# Interface mutations in a minibinder designed against an esterase

The target was an esterase from the Bacteroidota/Chlorobiota group.

Target sequence: MTSLLIDSRFRTLADREYRAIAGLSMGANQTMRIFMNNLDVFSHYGGFSGTSNYPSSEEIDPDTFLGGKFKNAKELNKKIKIFFLSLGSKEPSPFPGSVGAFRNMLDKQGIKYVYYVSEGTAHEWQTWRRSLYQFAQLIFR

Starting binder sequence: MAERPRSGELILIFDVDEDLSDEEDEGLDIPSQLRRHAEELLEEVQPLLRPGQVVRIRLIEDDVPVEAVARIEDGEYRLYVEVVAQ

All structures and binding outcomes described here were computed, and none was measured.

## Binder helix 1 and the loops

Given L41K+E44D, the variant was expected to bind the target less well than the reference, meaning the best design so far, initially the starting binder. In binder helix 1, L41 had rested against target R129 and L132, whereas K41 met target W125 in a shifted pose. D44 kept the contact of E44 with target R129 and added a salt bridge to it. That ion pair may have been too little to offset placing a charge in a hydrophobic site.

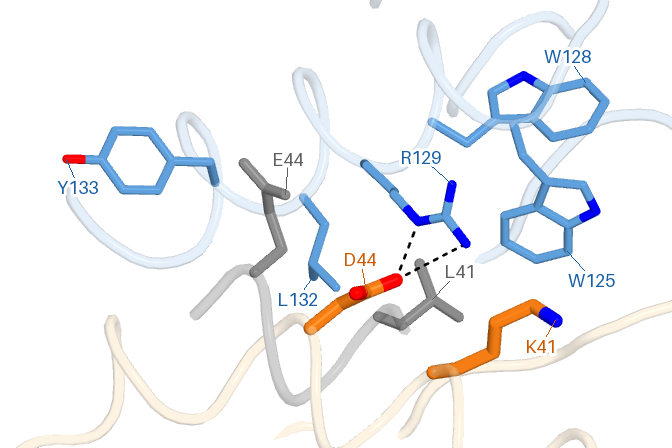
L41K+E44D is shown with old side chains in gray, new ones in orange, and target W125, W128, R129, L132 and Y133 in blue. Dashes in these pictures mark polar contacts in a single prediction; some don't hold up in repeat predictions, and the text doesn't count them.

For E18D+H37N, the predicted binding verdict was unfavorable. In the binder loop, D18 reproduced the hydrogen bonds of E18 to target S25 and the M26 backbone. In helix 1, N37 still touched target W125 but lacked the hydrogen bond that H37 had made to it, and binder L12 lost contact with target L24. The histidine replacement was the likelier cause, although neither mutation was tested alone.

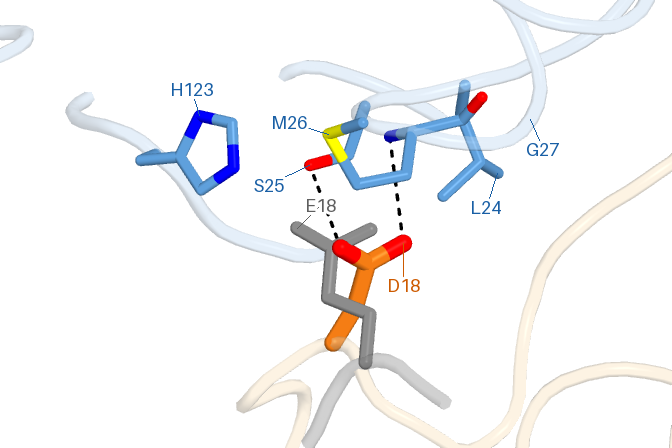
E18D is shown beside target L24, S25, M26, G27 and H123.

Relative to the reference, R6Y+L41T was predicted to disfavor complex formation. Binder loop residue R6 had lain against target Y18 and hydrogen-bonded to it, while Y6 only grazed it. T41 retained contact with target L132 but no longer reached target R129. Threonine is shorter and more polar than leucine and probably filled this site poorly, though either mutation could have contributed.

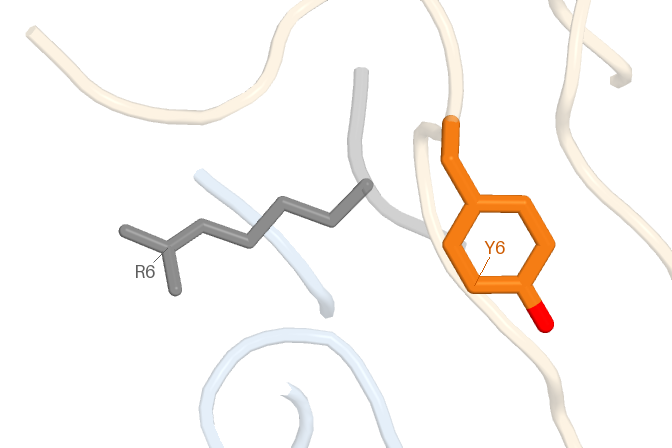
R6Y is shown with the old binder superimposed on the new pose and no target residue near enough to draw.

## Binder strands 1 and 2 and the contacts around target W125

Given I11F+F14M, the variant was expected to equal the reference in binding. In binder strand 1, F11 preserved the backbone hydrogen bonds to target A20 and A22 and the packing against target I21 and F42, while also reaching target F10 and R19. M14 contacted target L24 and W125, as F14 had. Both sites appeared to accept another hydrophobic side chain, but the broader contact brought no net gain and the reference was retained.

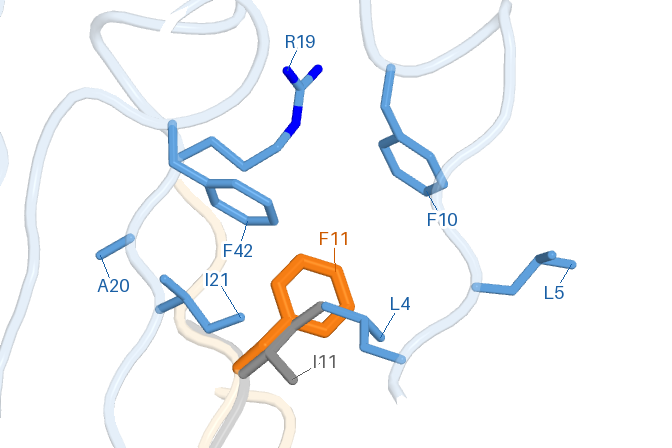
I11F is shown among target F10, R19, A20, I21 and F42.

The computed binding verdict on R6Y+I11W was neutral, and the pair was not adopted. Binder Y6 again gave up the hydrogen bond to target Y18. W11 maintained the strand pairing and side-chain contacts of I11 and extended to target F10. Either the arginine mattered little or the larger ring made up for its loss. The first reading would point to L41T as the liability in R6Y+L41T.

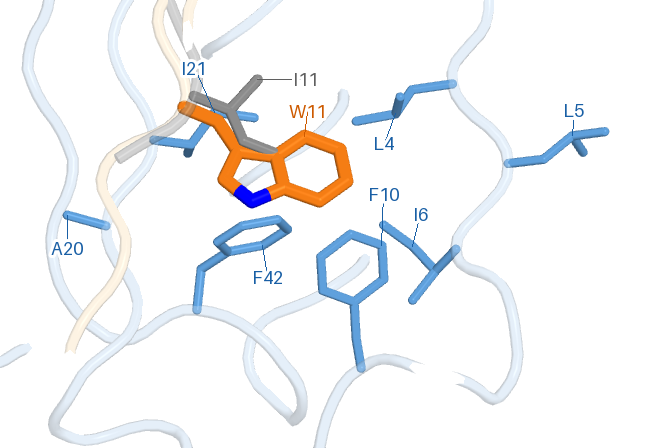
I11W is shown with target I6, F10, A20, I21 and F42.

Compared with the reference, E18D+H37F seemed in the model to disfavor complex formation. The pose shifted, and this time binder D18 touched target M26 without hydrogen-bonding to its backbone or to target S25. F37 lay against target W125, but a phenyl ring cannot supply the hydrogen bond of histidine. New packing elsewhere, including binder I13 against target T31, apparently did not compensate for these polar losses.

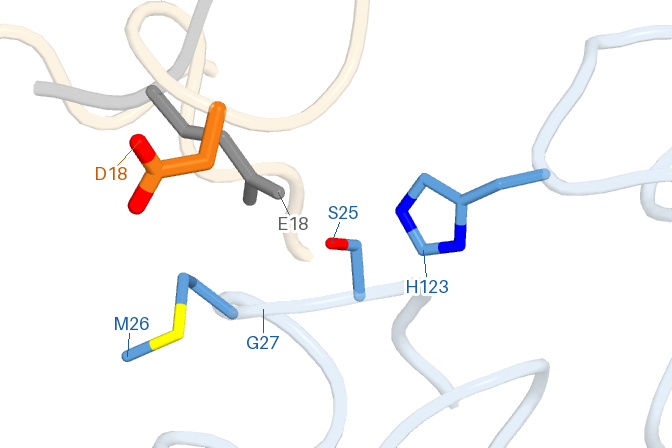
E18D is shown next to target S25, M26, G27 and H123.

With R58N+I60A, the variant was expected to match the reference in binding, so the reference stood. In binder strand 2, the contact of R58 with target L4 became marginal with asparagine. A60 met target T2, whereas I60 had had no consistent partner. This exchange of contacts near the target's N terminus suggested that neither original side chain was essential in this pose.

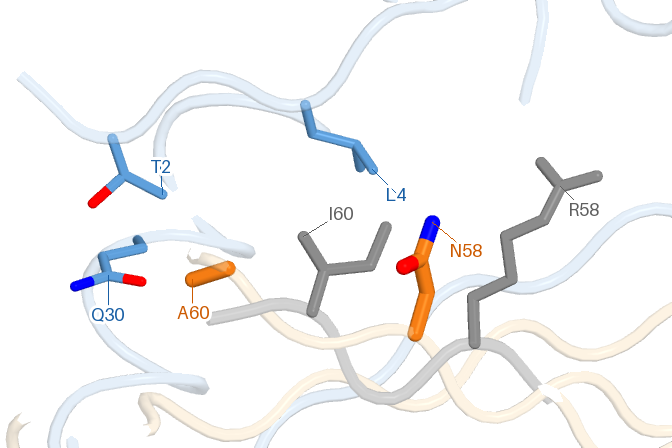
R58N+I60A is shown near target T2, L4 and Q30, with the old binder overlaid on the new pose.

For E18P+L41D, the predicted binding verdict was strongly unfavorable. The binder could not be placed reliably, so no new contacts could be read. Proline lacks the carboxylate that binder E18 had presented to target S25 and M26, and it restricts the loop backbone. Aspartate puts a charge where binder L41 had covered target L132. Either change might have disrupted the interface.

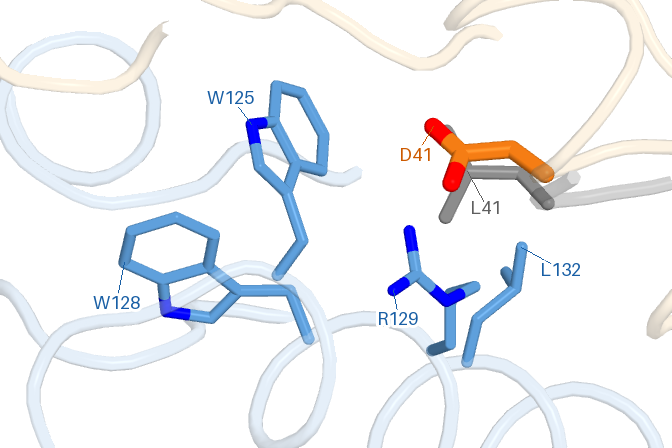
L41D is shown with target W125, W128, R129 and L132.

Relative to the reference, L20I+R58Q was predicted to leave complex formation about the same, and it was set aside. Binder I20 preserved the loop's backbone hydrogen bond to target W125 and its packing against target W125 and W128, as might be expected of a leucine isomer. Q58 lost the contact with target L4 and only brushed target S3 and L5, again suggesting that binder R58 contributed little.

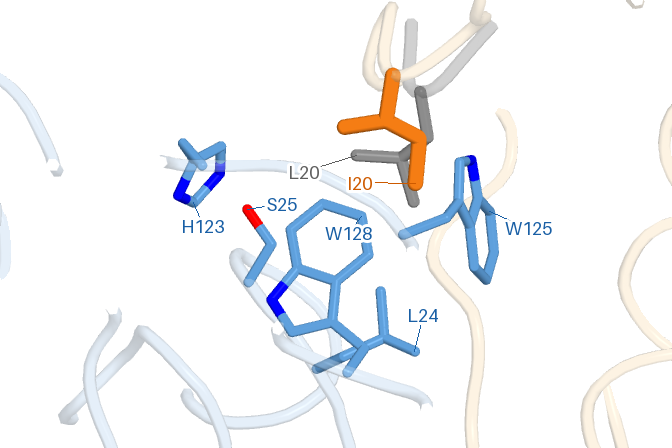
L20I is shown beside target L24, S25, H123, W125 and W128.

## The hydrophobic face of binder strand 1 and the periphery

Given L12F+V84I, the variant was expected to surpass the reference in binding. Binder L12 had lain against target A22, G23 and L24. In a shifted pose, F12 kept target A22 and reached target L132 and F135. Binder L10 gained target F140 and binder F14 gained target G23 and F48, while they lost target I21 and W125, respectively. Position 84, in binder strand 4, had no lasting target contact before or after.

The aromatic ring plausibly helped by spanning the hydrophobic surface between a target strand and helix, although its effect was not isolated. Both mutations were carried forward in the new reference.

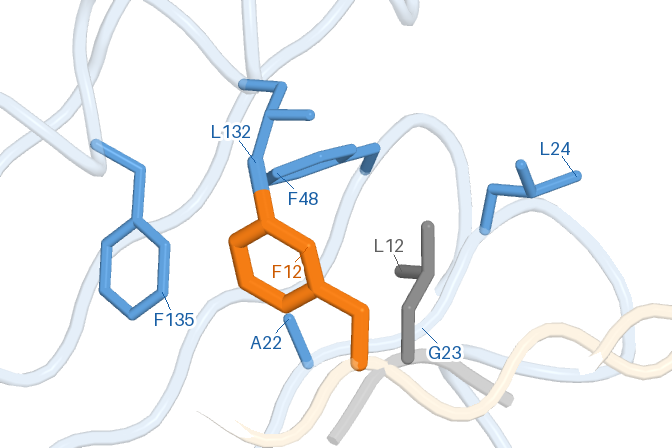
L12F is shown among target A22, G23, L24, F48, L132 and F135.

For L10W+R71Y, the modelled binding verdict was neutral, and neither mutation was kept. Binder W10 retained the contacts of leucine with target I139 and F140 and added target Y18. Position 71, in binder strand 3, did not engage the target consistently with either side chain. There appeared to be room for a larger hydrophobic group at position 10, with no evident benefit from filling it.

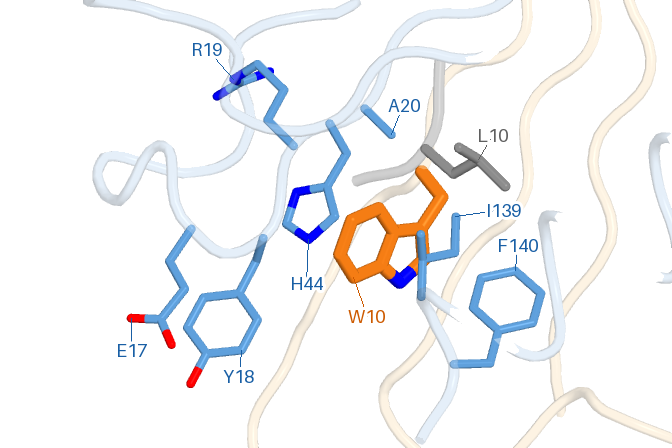
L10W is shown with target Y18, A20, I139 and F140.

Against the reference, D22L+D63N was predicted to disfavor complex formation strongly. Both positions lay in binder loops. D22 had only skimmed target W125, L22 made no persistent contact, and position 63 made none in either form. The pose nevertheless moved, separating binder L10 from target F140 and binder F12 from target F135. The contacts at the mutated sites did not explain so large a decline.

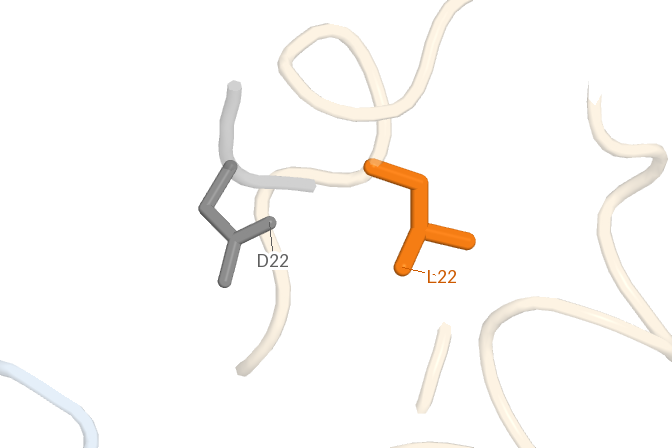
D22L is shown with the old binder aligned to the new pose and no target residue within drawing distance.

Given F12P+V54R, the variant was expected to fall short of the reference in binding. Binder P12 scarcely reached target A22 and lost target L132 and F135, while position 54 in strand 2 remained without a stable target partner. The backbone hydrogen bond between binder D15 and target G27 also disappeared. Proline lacks the reach of phenylalanine and suits β-strands poorly, making it the more plausible cause.

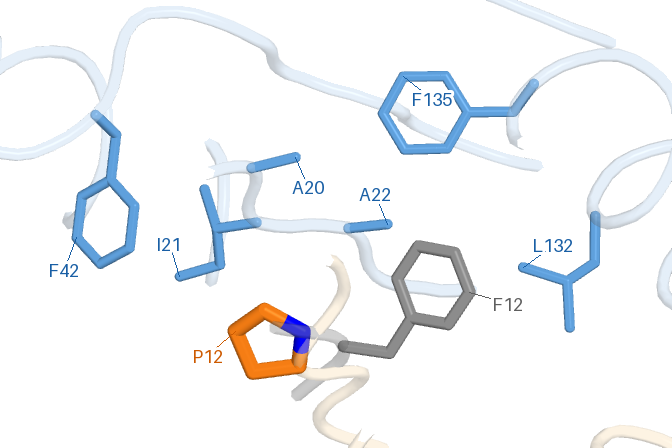
F12P is shown near target A20, I21, A22, L132 and F135.

The predicted binding verdict on G52Q+I60N was markedly unfavorable. In this reference binder I60 contacted target T2, whereas N60 only grazed target S3. Loop position 52 had no regular target contact in either form. The pose changed, and binder F12 left target L132 and F135. Losing a flexible glycine or a hydrophobic strand residue may have altered the binder's shape, but the local contacts did not settle the cause.

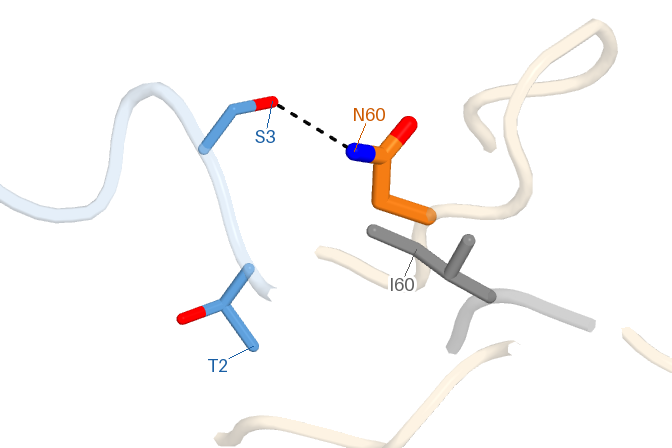
I60N is shown beside target T2 and S3.

## The target W125–L132 surface and binder strand 3

Relative to the reference, L20I+V45L seemed in the prediction to disfavor complex formation. Binder I20 kept the backbone hydrogen bond to target W125 and the contact with target W128, and added target L24. In helix 1, L45 met target L132 as valine had, while binder L59 lost target W125. Because L20I had been tolerated in an earlier background, extra bulk at position 45 was a possible cause, though the contacts offered little explanation.

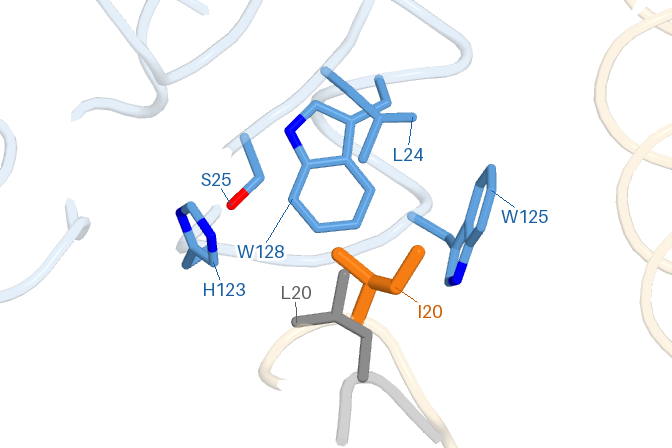
L20I is shown with target L24, S25, H123, W125 and W128.

With F12R+H37Y, the variant was expected to fall far short of the reference in binding. Binder R12 made only glancing contact with target I21 and A22, abandoning target L132 and F135. Y37 touched target W125 without the histidine's hydrogen bond. As the pose shifted, the backbone bond between binder I11 and target A20 was also lost. A charge at a hydrophobic site probably compounded the missing hydrogen bond in helix 1.

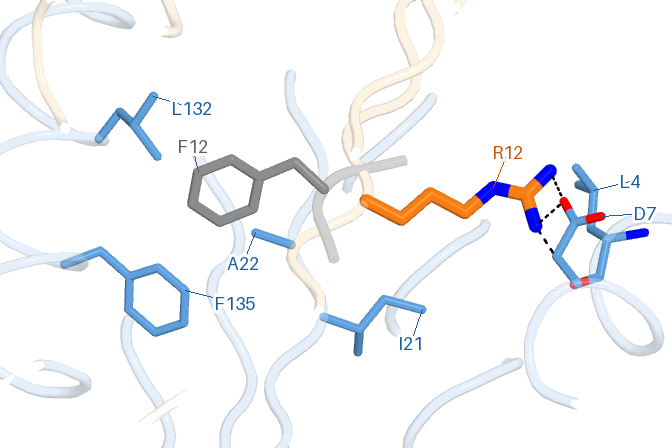
F12R is shown among target I21, A22, L132 and F135.

For H37M+V69W, the computed binding verdict was strongly unfavorable. Binder M37 stayed against target W125 but did not hydrogen-bond to it. Neither valine nor tryptophan at position 69 in strand 3 held a target contact. In the altered pose, binder L10 lost target F140 and binder F12 lost target F135. The result fitted a role for the H37 hydrogen bond, although the bulky tryptophan could also have disturbed the binder's own packing.

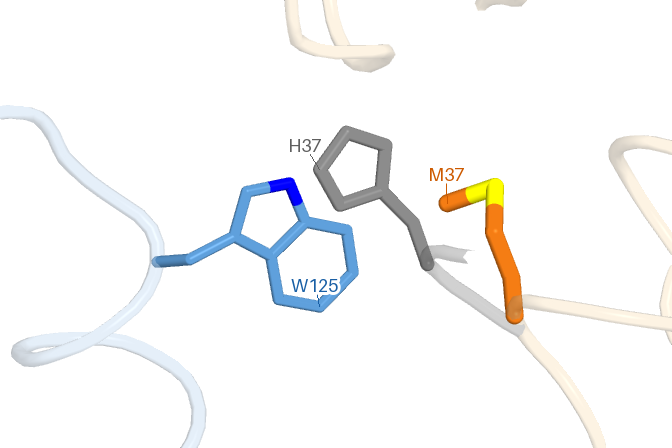
H37M is shown against target W125.

Compared with the reference, D62G+P65I was predicted to favor complex formation, and both mutations entered the new reference. Neither binder loop position 62 nor strand 3 position 65 contacted the target consistently before or after, so direct contacts did not account for the gain. Glycine permits tight turns and isoleucine suits strands better than proline does, so the pair may have helped the binder's own fold.

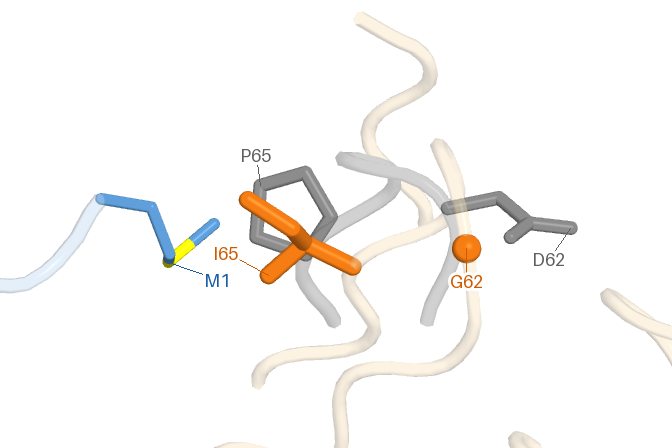
D62G+P65I is shown with target M1.

Given F12L+H37F, the variant was expected to bind far less well than the reference. Binder L12 touched target A22 and L132, as F12 did in this reference, but with a smaller side chain. F37 again lacked the hydrogen bond to target W125. The pose shifted, the salt bridge to target R129 passed from binder E40 to E44, and binder R58 approached the like-charged target R9. Reduced hydrophobic bulk and the lost hydrogen bond may both have contributed.

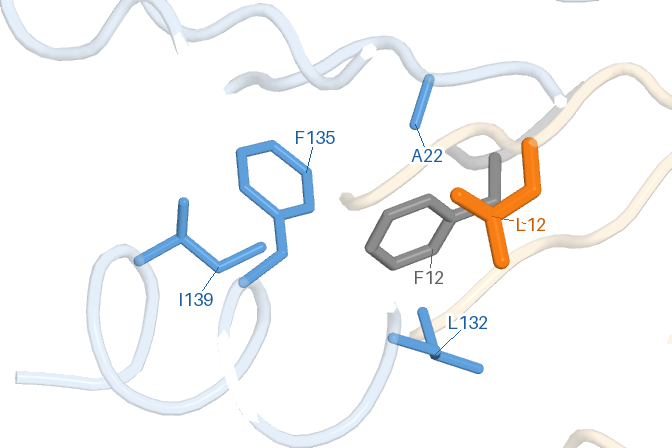
F12L is shown beside target A22, L132, F135 and I139.

## The whole interface

The best design carried L12F+D62G+P65I+V84I. It was predicted to bind far better than the starting binder, and its interface was modelled with confidence.

Final binder sequence: MAERPRSGELIFIFDVDEDLSDEEDEGLDIPSQLRRHAEELLEEVQPLLRPGQVVRIRLIEGDVIVEAVARIEDGEYRLYVEVIAQ

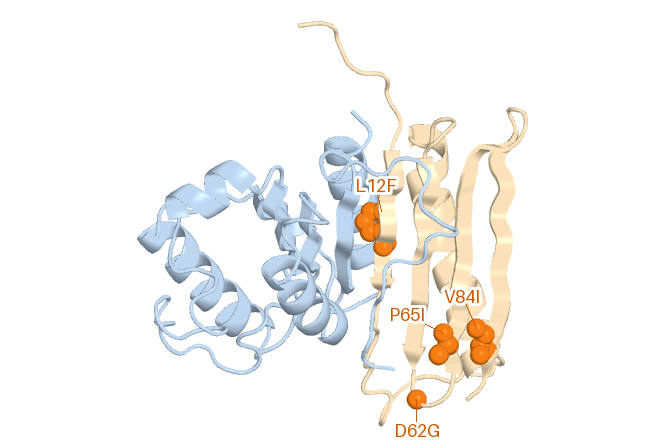
The whole final complex is shown with the target in pale blue, the binder in pale orange and the side chains that differ from the start as orange spheres.

The predictions favored a binder whose first strand paired with the target backbone, through binder I11 and I13 at target A20 and A22, and carried hydrophobic side chains. Phenylalanine was the preferred residue among those tried at position 12, against target A22 and L132, while binder F14 covered target G23, L24 and F48. Larger aromatics at positions 10 and 11 were tolerated without clear gain.

In binder helix 1, the favored arrangement combined H37, hydrogen-bonded to target W125, with acidic E40 opposite target R129. Aliphatic L41 and V45 covered target L132, and L48 lay against target Y133, A136, Q137 and F140. Outside the direct contacts, glycine at binder position 62 together with isoleucine at 65 was also favored.

The predictions argued against proline or arginine at binder position 12, charged or polar residues at 41, and replacements of H37 that kept its packing but lost its hydrogen bond. They also disfavored D22L+D63N and G52Q+I60N, so sparse target contact did not make a position safe to change. Because all mutations were made in pairs, these preferences at individual positions remained inferences.